Target, a peptide chain release factor domain-containing protein from Gammaproteobacteria: MKPSIVAKLEALQERHEEVQALLGDAGVIADQDRFRALSREYAQLTDVSRCFLAWRQVQDDLATAEMMLDDPEMREMAQEEIKEARGRLSELEQQLQILLLPKDPDDERDCFLEVRAGTGGDEAALFAGDLFRMYSRRAAGASRS

Starting design, a 90-residue minibinder: SSERLRRLLEEFREIMEELMEEFRRALEEAGAGDPARKKEIYLEFIAEAAHALDRFIAENDATAEEAEELEDEAVEAMREAMREWLEAIR

The two are predicted to dock like this:
């Protein structure tokens, strides 16, 4: 994955920590619209952070498996792990691209949900489009309808 | 219709109550002396409640008005969880 994308993901993890701190501030709970906006942002950032941490873990597993190719007793197992890890990295990188790439705010239709649904597991966390729409509506208004 | 909204709210309240029970159980299991773990539990609840709301809205094709009422329920559960978390780390 490109270093510029990794740097962006690290910046989002910093924002995730910042939002965590704000959600722990009792003064924020008094402003219901702000609490709504922060809780939505936190949920979206948690999805990105979880996916990025999973990506890092698979990267580490891949590096370990590649080192095990030099051990004759472990070689066949290492080859299977490498194949699986490369598939997982591809899936996680595609998921991260969805989570990072802003689509037209007006165009958050079901089609991007379908593109990444084939991975199984935590694809429910990939409904970022719907979450972004709700966040944008509430944050902009600061009022109730 | 108001009967449909009432039914959706009842179903969603059950979902929030299940999440709240899990949250309370996790807080109790964390025990005294682990405020970092308790904060994680609270923040996990916030994320889980937000995701459950979005799924419920999509699954029921909720109108904008219905979605607003459902969101009010989720936010109230989140505010209650925050109060309980703050009490648990006092």
């Amino acid at each position: 994955m490109k270093p510029s994308i990794v740097a962006k993901l690290e910046a989002l993890q910093e924002r995730h920590e910042e939002v965590q701190a704000l959600l722990g501030d009792a003064g924020v709970i008094a402003d219901q619209d702000r609490f709504r906006a922060l809780s939505r942002e936190y949920a979206q950032l948690t999805d990105v952070s979880r996916c990025f941490l999973a990506w890092r873990q698979v990267q580490d597993d891949l590096a370990t498996a590649e080192m095990m190719l030099d051990d004759p007793e472990m070689r066949e197992m290492a080859q299977e792990e490498i194949k699986e890890a490369r598939g997982r990295l591809s899936e996680l990188e595609q998921q991260l691209q969805i989570l990072l790439l802003p689509k037209d705010p007006d165009d958050e239709r079901d089609c991007f949900l379908e593109v990444r649904a084939g991975t199984g597991g935590d694809e429910a966390a990939l409904f970022a489009g719907d979450l972004f729409r709700m966040y944008s509506r509430r944050a902009a208004g600061a009022s109730r309808s | 219709s108001s009967e449909r909204l009432r039914r959706l709210l009842e179903e969603f309240r059950e979902i929030m109550e299940e999440l709240m029970e899990e949250f309370r159980r996790a807080l109790e299991e964390a025990g005294a002396g682990d405020p970092a773990r308790k904060k994680e539990i609270y923040l996990e609840f916030i994320a889980e409640a937000a995701h459950a709301l979005d799924r419920f809205i999509a699954e029921n094709d909720a109108t904008a008005e219905e979605a607003e009422e459902l969101e009010d329920e989720a936010v109230e559960a989140m505010r209650e969880a925050m109060r309980e978390w703050l009490e648990a780390i006092r």

The site was a helical surface of the target, with a hydrophobic patch (L23, I29, F35 and Y42) beside charged residues (R36, R40 and D47). The binder met it with its second and third helices. All structures and changes in binding described here came from computation, not experiment.

## Trial 1: positions 68 and 78

The binder's third helix took two swaps, E to R at position 68 and M to L at position 78. E68 had grazed target R144, and M78 had rested on target F35. Predicted affinity was lower than for the starting design. The variant could not be placed reliably, and neither swap could be singled out.

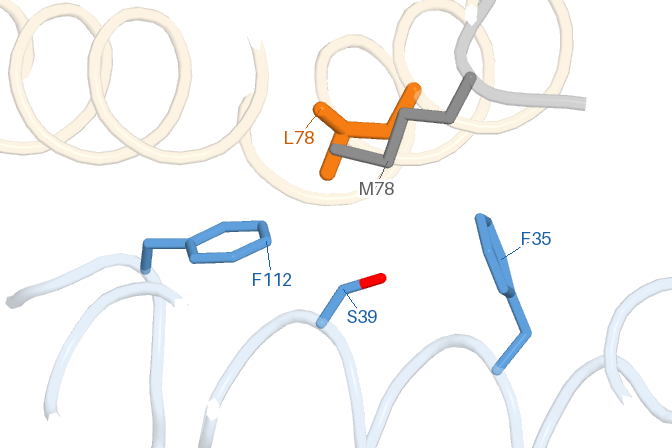
M to L at binder position 78, with the old side chain gray, the new one orange, and target F35, S39 and F112 blue. Dashes in these pictures mark polar contacts in a single prediction; some don't hold up in repeat predictions, and the text doesn't count them.

## Trial 2: position 78

A single swap, M to R at position 78, replaced the methionine lying against target F35. This also gave lower predicted affinity. The new contacts were uncertain, but a charged group would probably be a poor neighbor for that aromatic ring.

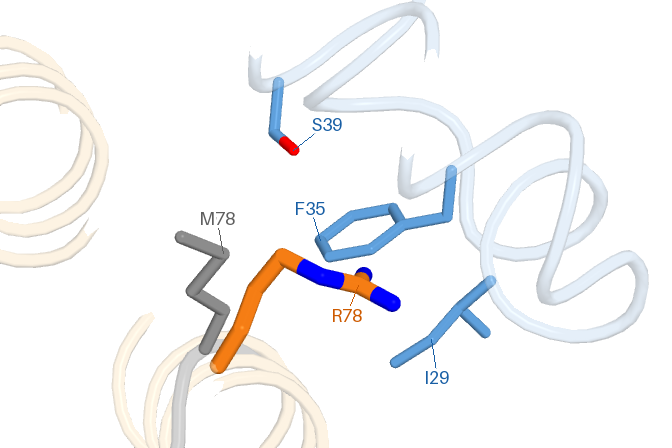
M to R at binder position 78, with target I29, F35 and S39.

## Trial 3: position 39

In the second helix, K to L at position 39 removed a lysine that only brushed target Q20 and A21. Affinity was predicted to be lower. No dependable pose emerged, and the lysine's faint contacts did not explain the loss.

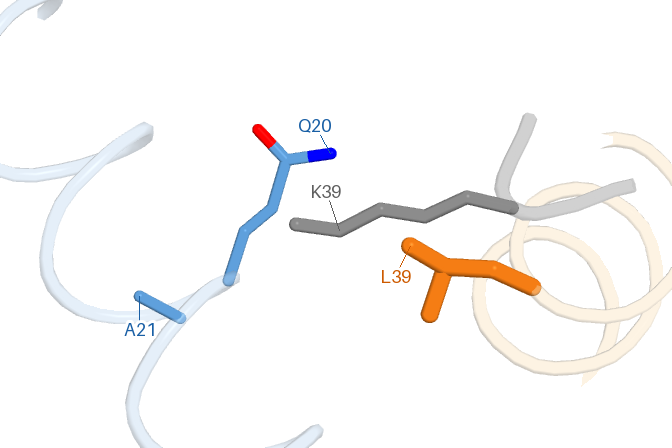
K to L at binder position 39, with target Q20 and A21.

## Trial 4: positions 39 and 82

K to L at position 39, near target Q20 and A21, was paired with M to I at position 82, where methionine had covered target G24, D25, I29 and F35. The pair had lower predicted affinity. Its placement was unresolved, and because binder L39 was unfavorable alone, the isoleucine's effect remained unknown.

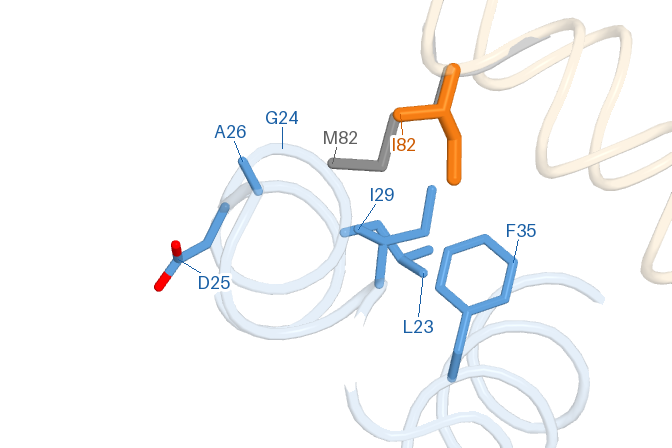
M to I at binder position 82, with target G24, D25, I29 and F35.

## Trial 5: position 51

H to D at position 51 replaced a histidine hydrogen-bonded to target D47. Predicted affinity came out lower. Although no reliable structure was available to check, two neighboring carboxylates would be expected to repel.

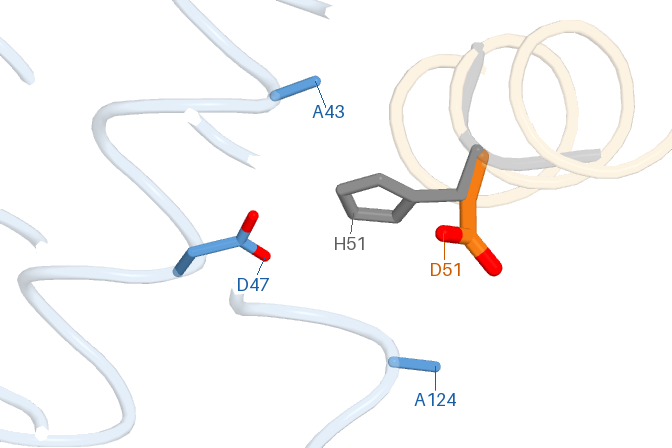
H to D at binder position 51, with target A43 and D47.

## Trial 6: positions 43 and 82

L to W at position 43 accompanied M to L at position 82. Binder L43 had nestled among target Q20, L23 and Y42, and M82 against target G24, D25, I29 and F35. The result was lower predicted affinity, with no clear binding mode. Tryptophan may have been too bulky, but the swaps were not tested separately.

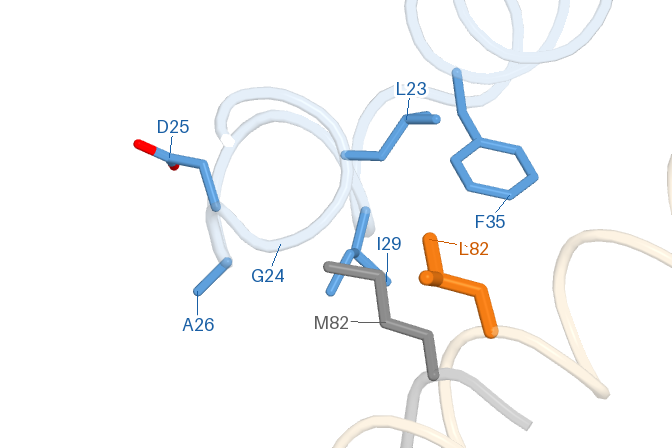
M to L at binder position 82, with target G24, D25, I29 and F35.

## Trial 7: positions 71 and 78

The swaps were E to I at position 71 and M to S at position 78. E71 had formed salt bridges with target R36 and R40, while M78 had touched target F35. Predicted affinity was lower, and the pose was uncertain. Losing either the negative charge or the hydrophobic bulk could have been responsible.

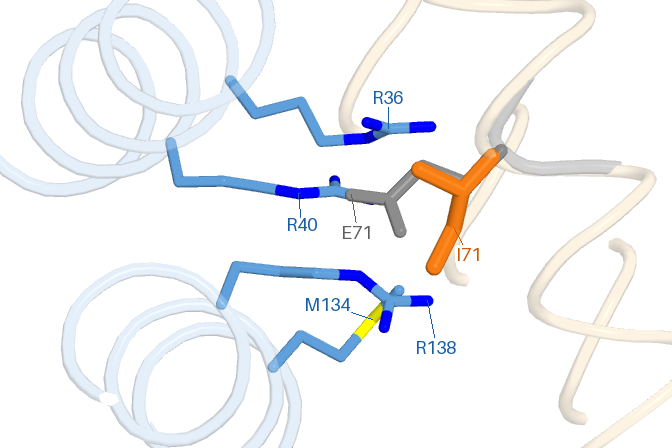
E to I at binder position 71, with target R36 and R40.

## Trial 8: position 39

K to H at position 39 again changed the lysine skimming target Q20 and A21. Like leucine, histidine lowered predicted affinity and left the placement unclear. Both swaps gave up a long, positively charged side chain, though the contacts did not show why that should matter.

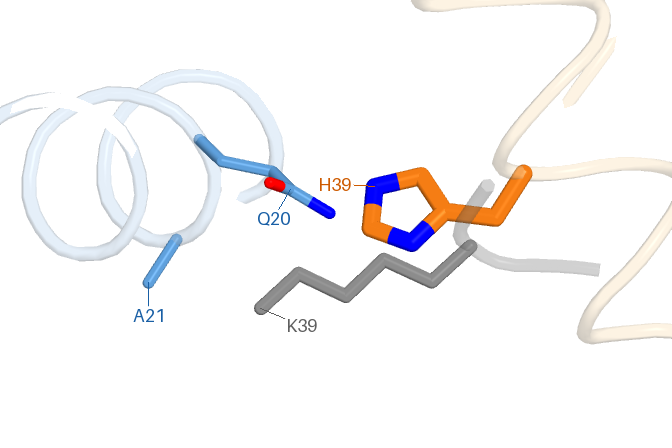
K to H at binder position 39, with target Q20 and A21.

## Trial 9: position 71

E to D at position 71 shortened the acidic side chain paired with target R36 and R40. Predicted affinity was higher, and this variant replaced the start as the best design so far. D71 kept both salt bridges while the binder shifted on the target. The shorter reach may have let the helices settle more favorably.

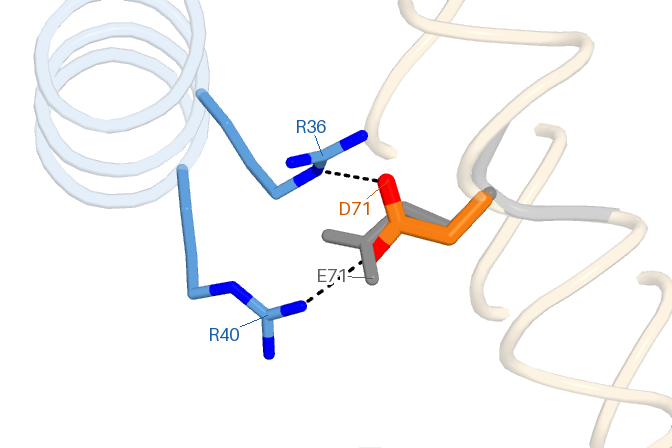
E to D at binder position 71, with target R36 and R40.

## Trial 10: positions 42 and 72

The D71 design received Y to F at position 42 and D to N at position 72. Binder Y42 had leaned on target L23 and hydrogen-bonded to its backbone, and D72 had formed a salt bridge with target R36. The variant had lower predicted affinity and no trustworthy pose. Phenylalanine lacks the hydroxyl and asparagine the charge, so either loss could have contributed.

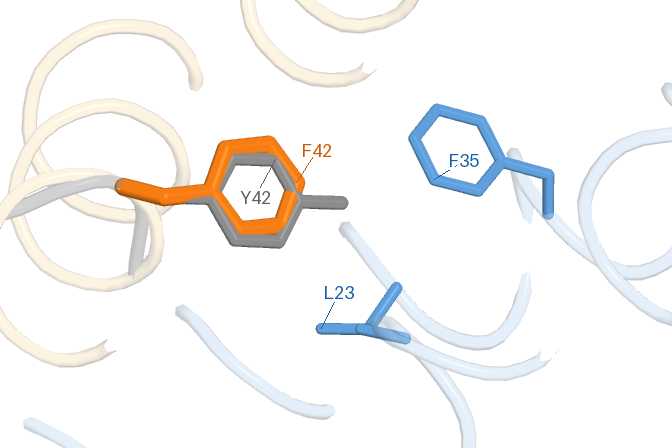
Y to F at binder position 42, with target L23 and F35.

## Trial 11: positions 43 and 71

L to V at position 43 was combined with D to F at position 71. L43 had contacted target Q20, L23 and Y42, and D71 had bridged target R36 and R40. Predicted affinity was far lower. The complex could not be modelled with confidence, but valine plausibly left a gap, and phenylalanine could not sustain the salt bridges.

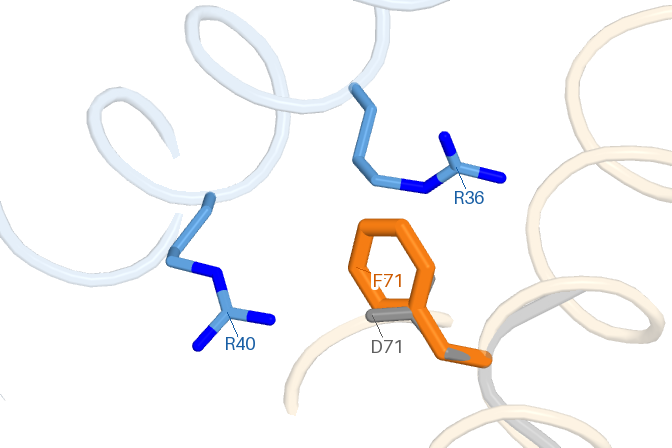
D to F at binder position 71, with target R36 and R40.

## Trial 12: positions 51 and 72

This trial made H to F at position 51 and D to Q at position 72. H51 had lain against target A43 and D47, hydrogen-bonding to the latter, and D72 had paired with target R36. Together the swaps lowered predicted affinity. The new contacts were unresolved, but giving up the hydrogen bond, the charge pair or both was a likely cause.

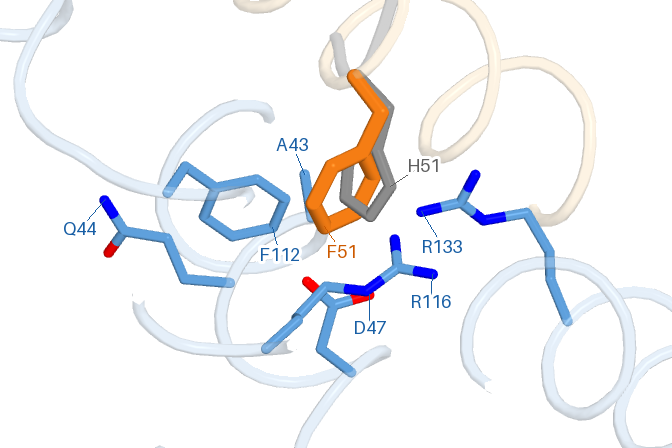
H to F at binder position 51, with target A43, Q44 and D47.

## Trial 13: positions 79 and 82

R to L at position 79 came with M to A at position 82. In the best design so far, R79 had touched target F35, and M82 target I29 and F35. Predicted affinity was far higher, and both swaps were carried forward. In a shifted pose, L79 fitted against target I29, Q32 and F35, while A82 still met I29. Leucine probably suited this hydrophobic patch better than arginine, and alanine may have allowed a closer approach, but their contributions were not separated.

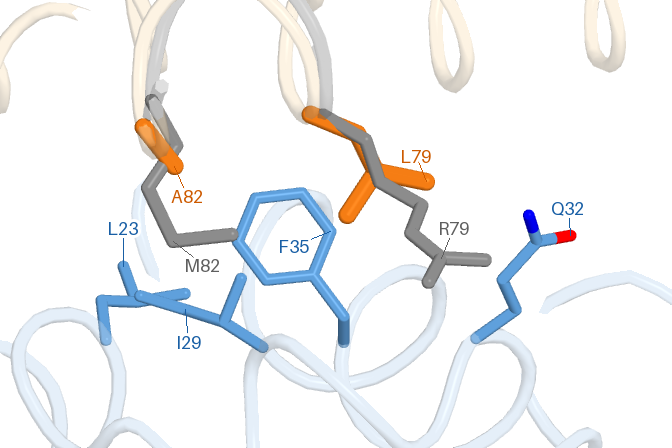
R to L at binder position 79 and M to A at position 82, with target L23, I29, Q32 and F35.

## Trial 14: positions 47 and 50

Two second-helix residues were enlarged, A to V at position 47 and A to M at position 50. A47 had sat on target Y42, whereas A50 had scarcely reached target S39, R40 and A43. The pair gave higher predicted affinity and was kept.

V47 contacted target Y42 and T46, and M50 lay along target R40 and A43. As the pose adjusted, binder E44 gained a salt bridge with target R50 and binder I46 reached target F35, while binder H51 lost a hydrogen bond to the backbone of target A43. The larger side chains probably filled spare room, though neither could be credited alone.

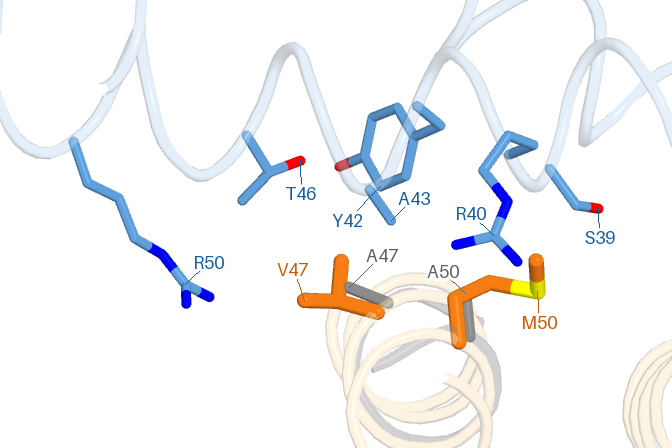
A to V at binder position 47 and A to M at position 50, with target R40, Y42, A43 and T46.

## Trial 15: positions 39 and 78

K to R at position 39 was joined by M to E at position 78. K39 had made glancing contact with target Q20, A21 and G24, and M78 had packed against target F35 and S39. Affinity was predicted to be much lower than for the best design so far. The binder adopted a different pose, with R39 hydrogen-bonded to the backbone of target Q20 and E78 lacking a stable partner. Placing a charge beside target F35 was a likely cause, consistent with trial 2, although R39 may also have contributed.

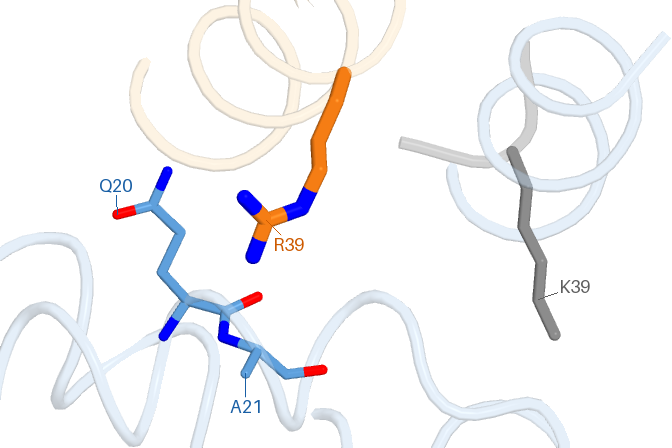
K to R at binder position 39, with target Q20 and A21.

## Trial 16: positions 54 and 68

The swaps were D to Q at position 54 and E to H at position 68. D54 had formed a salt bridge with target R40, while E68 had no persistent target contact. Predicted affinity was essentially unchanged, and the swaps were not kept. Neither new residue engaged the target consistently, the pose moved, and binder I46 lost contact with target F35. The D54 salt bridge therefore appeared dispensable in this setting.

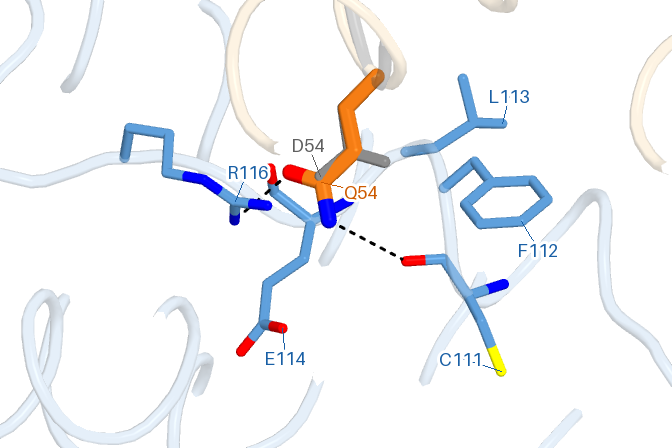
D to Q at binder position 54, with target F112, E114 and R116.

## What the predictions favored

The best design overall came from trial 14 and carried V47, M50, D71, L79 and A82. Its predicted affinity was far higher than that of the start, and its interface was modelled with confidence.

Final design: SSERLRRLLEEFREIMEELMEEFRRALEEAGAGDPARKKEIYLEFIVEAMHALDRFIAENDATAEEAEELDDEAVEAMLEAAREWLEAIR

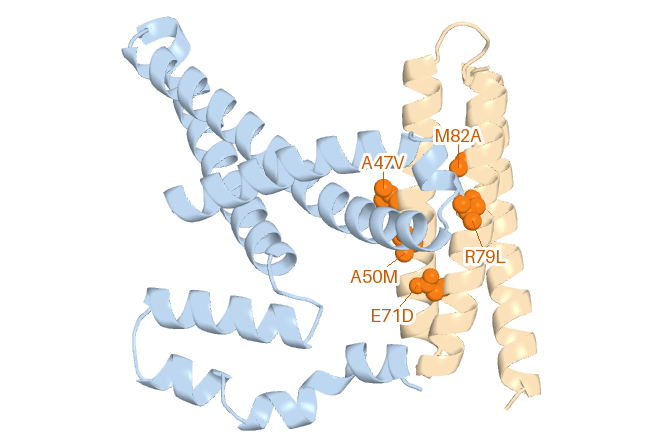
The final complex, with the target pale blue, the binder pale orange, and side chains that differ from the start as orange spheres.

The predictions favored broad hydrophobic coverage. Binder I46, M78, L79, A82 and L86 covered the patch around target I29 and F35, with leucine at 79 and a small residue at 82 favored as a pair. Binder L43 and V47 met target Y42, and binder M50 reached target R40 and A43. Around this core, the favored polar groups were short acids at binder positions 71 and 72 facing target R36, a glutamate at 44 facing target R50, and hydrogen-bond donors at 42 and 51 for the target's L23 backbone and D47 side chain, respectively. Of these polar positions, only 51 and 71 were tested alone.

The predictions disfavored a charge at binder position 78, an acid at 51, and leucine or histidine in place of K39. On the weaker evidence of paired swaps, they also argued against resizing binder L43, removing the hydroxyl of binder Y42, or neutralizing the acids at 71 and 72.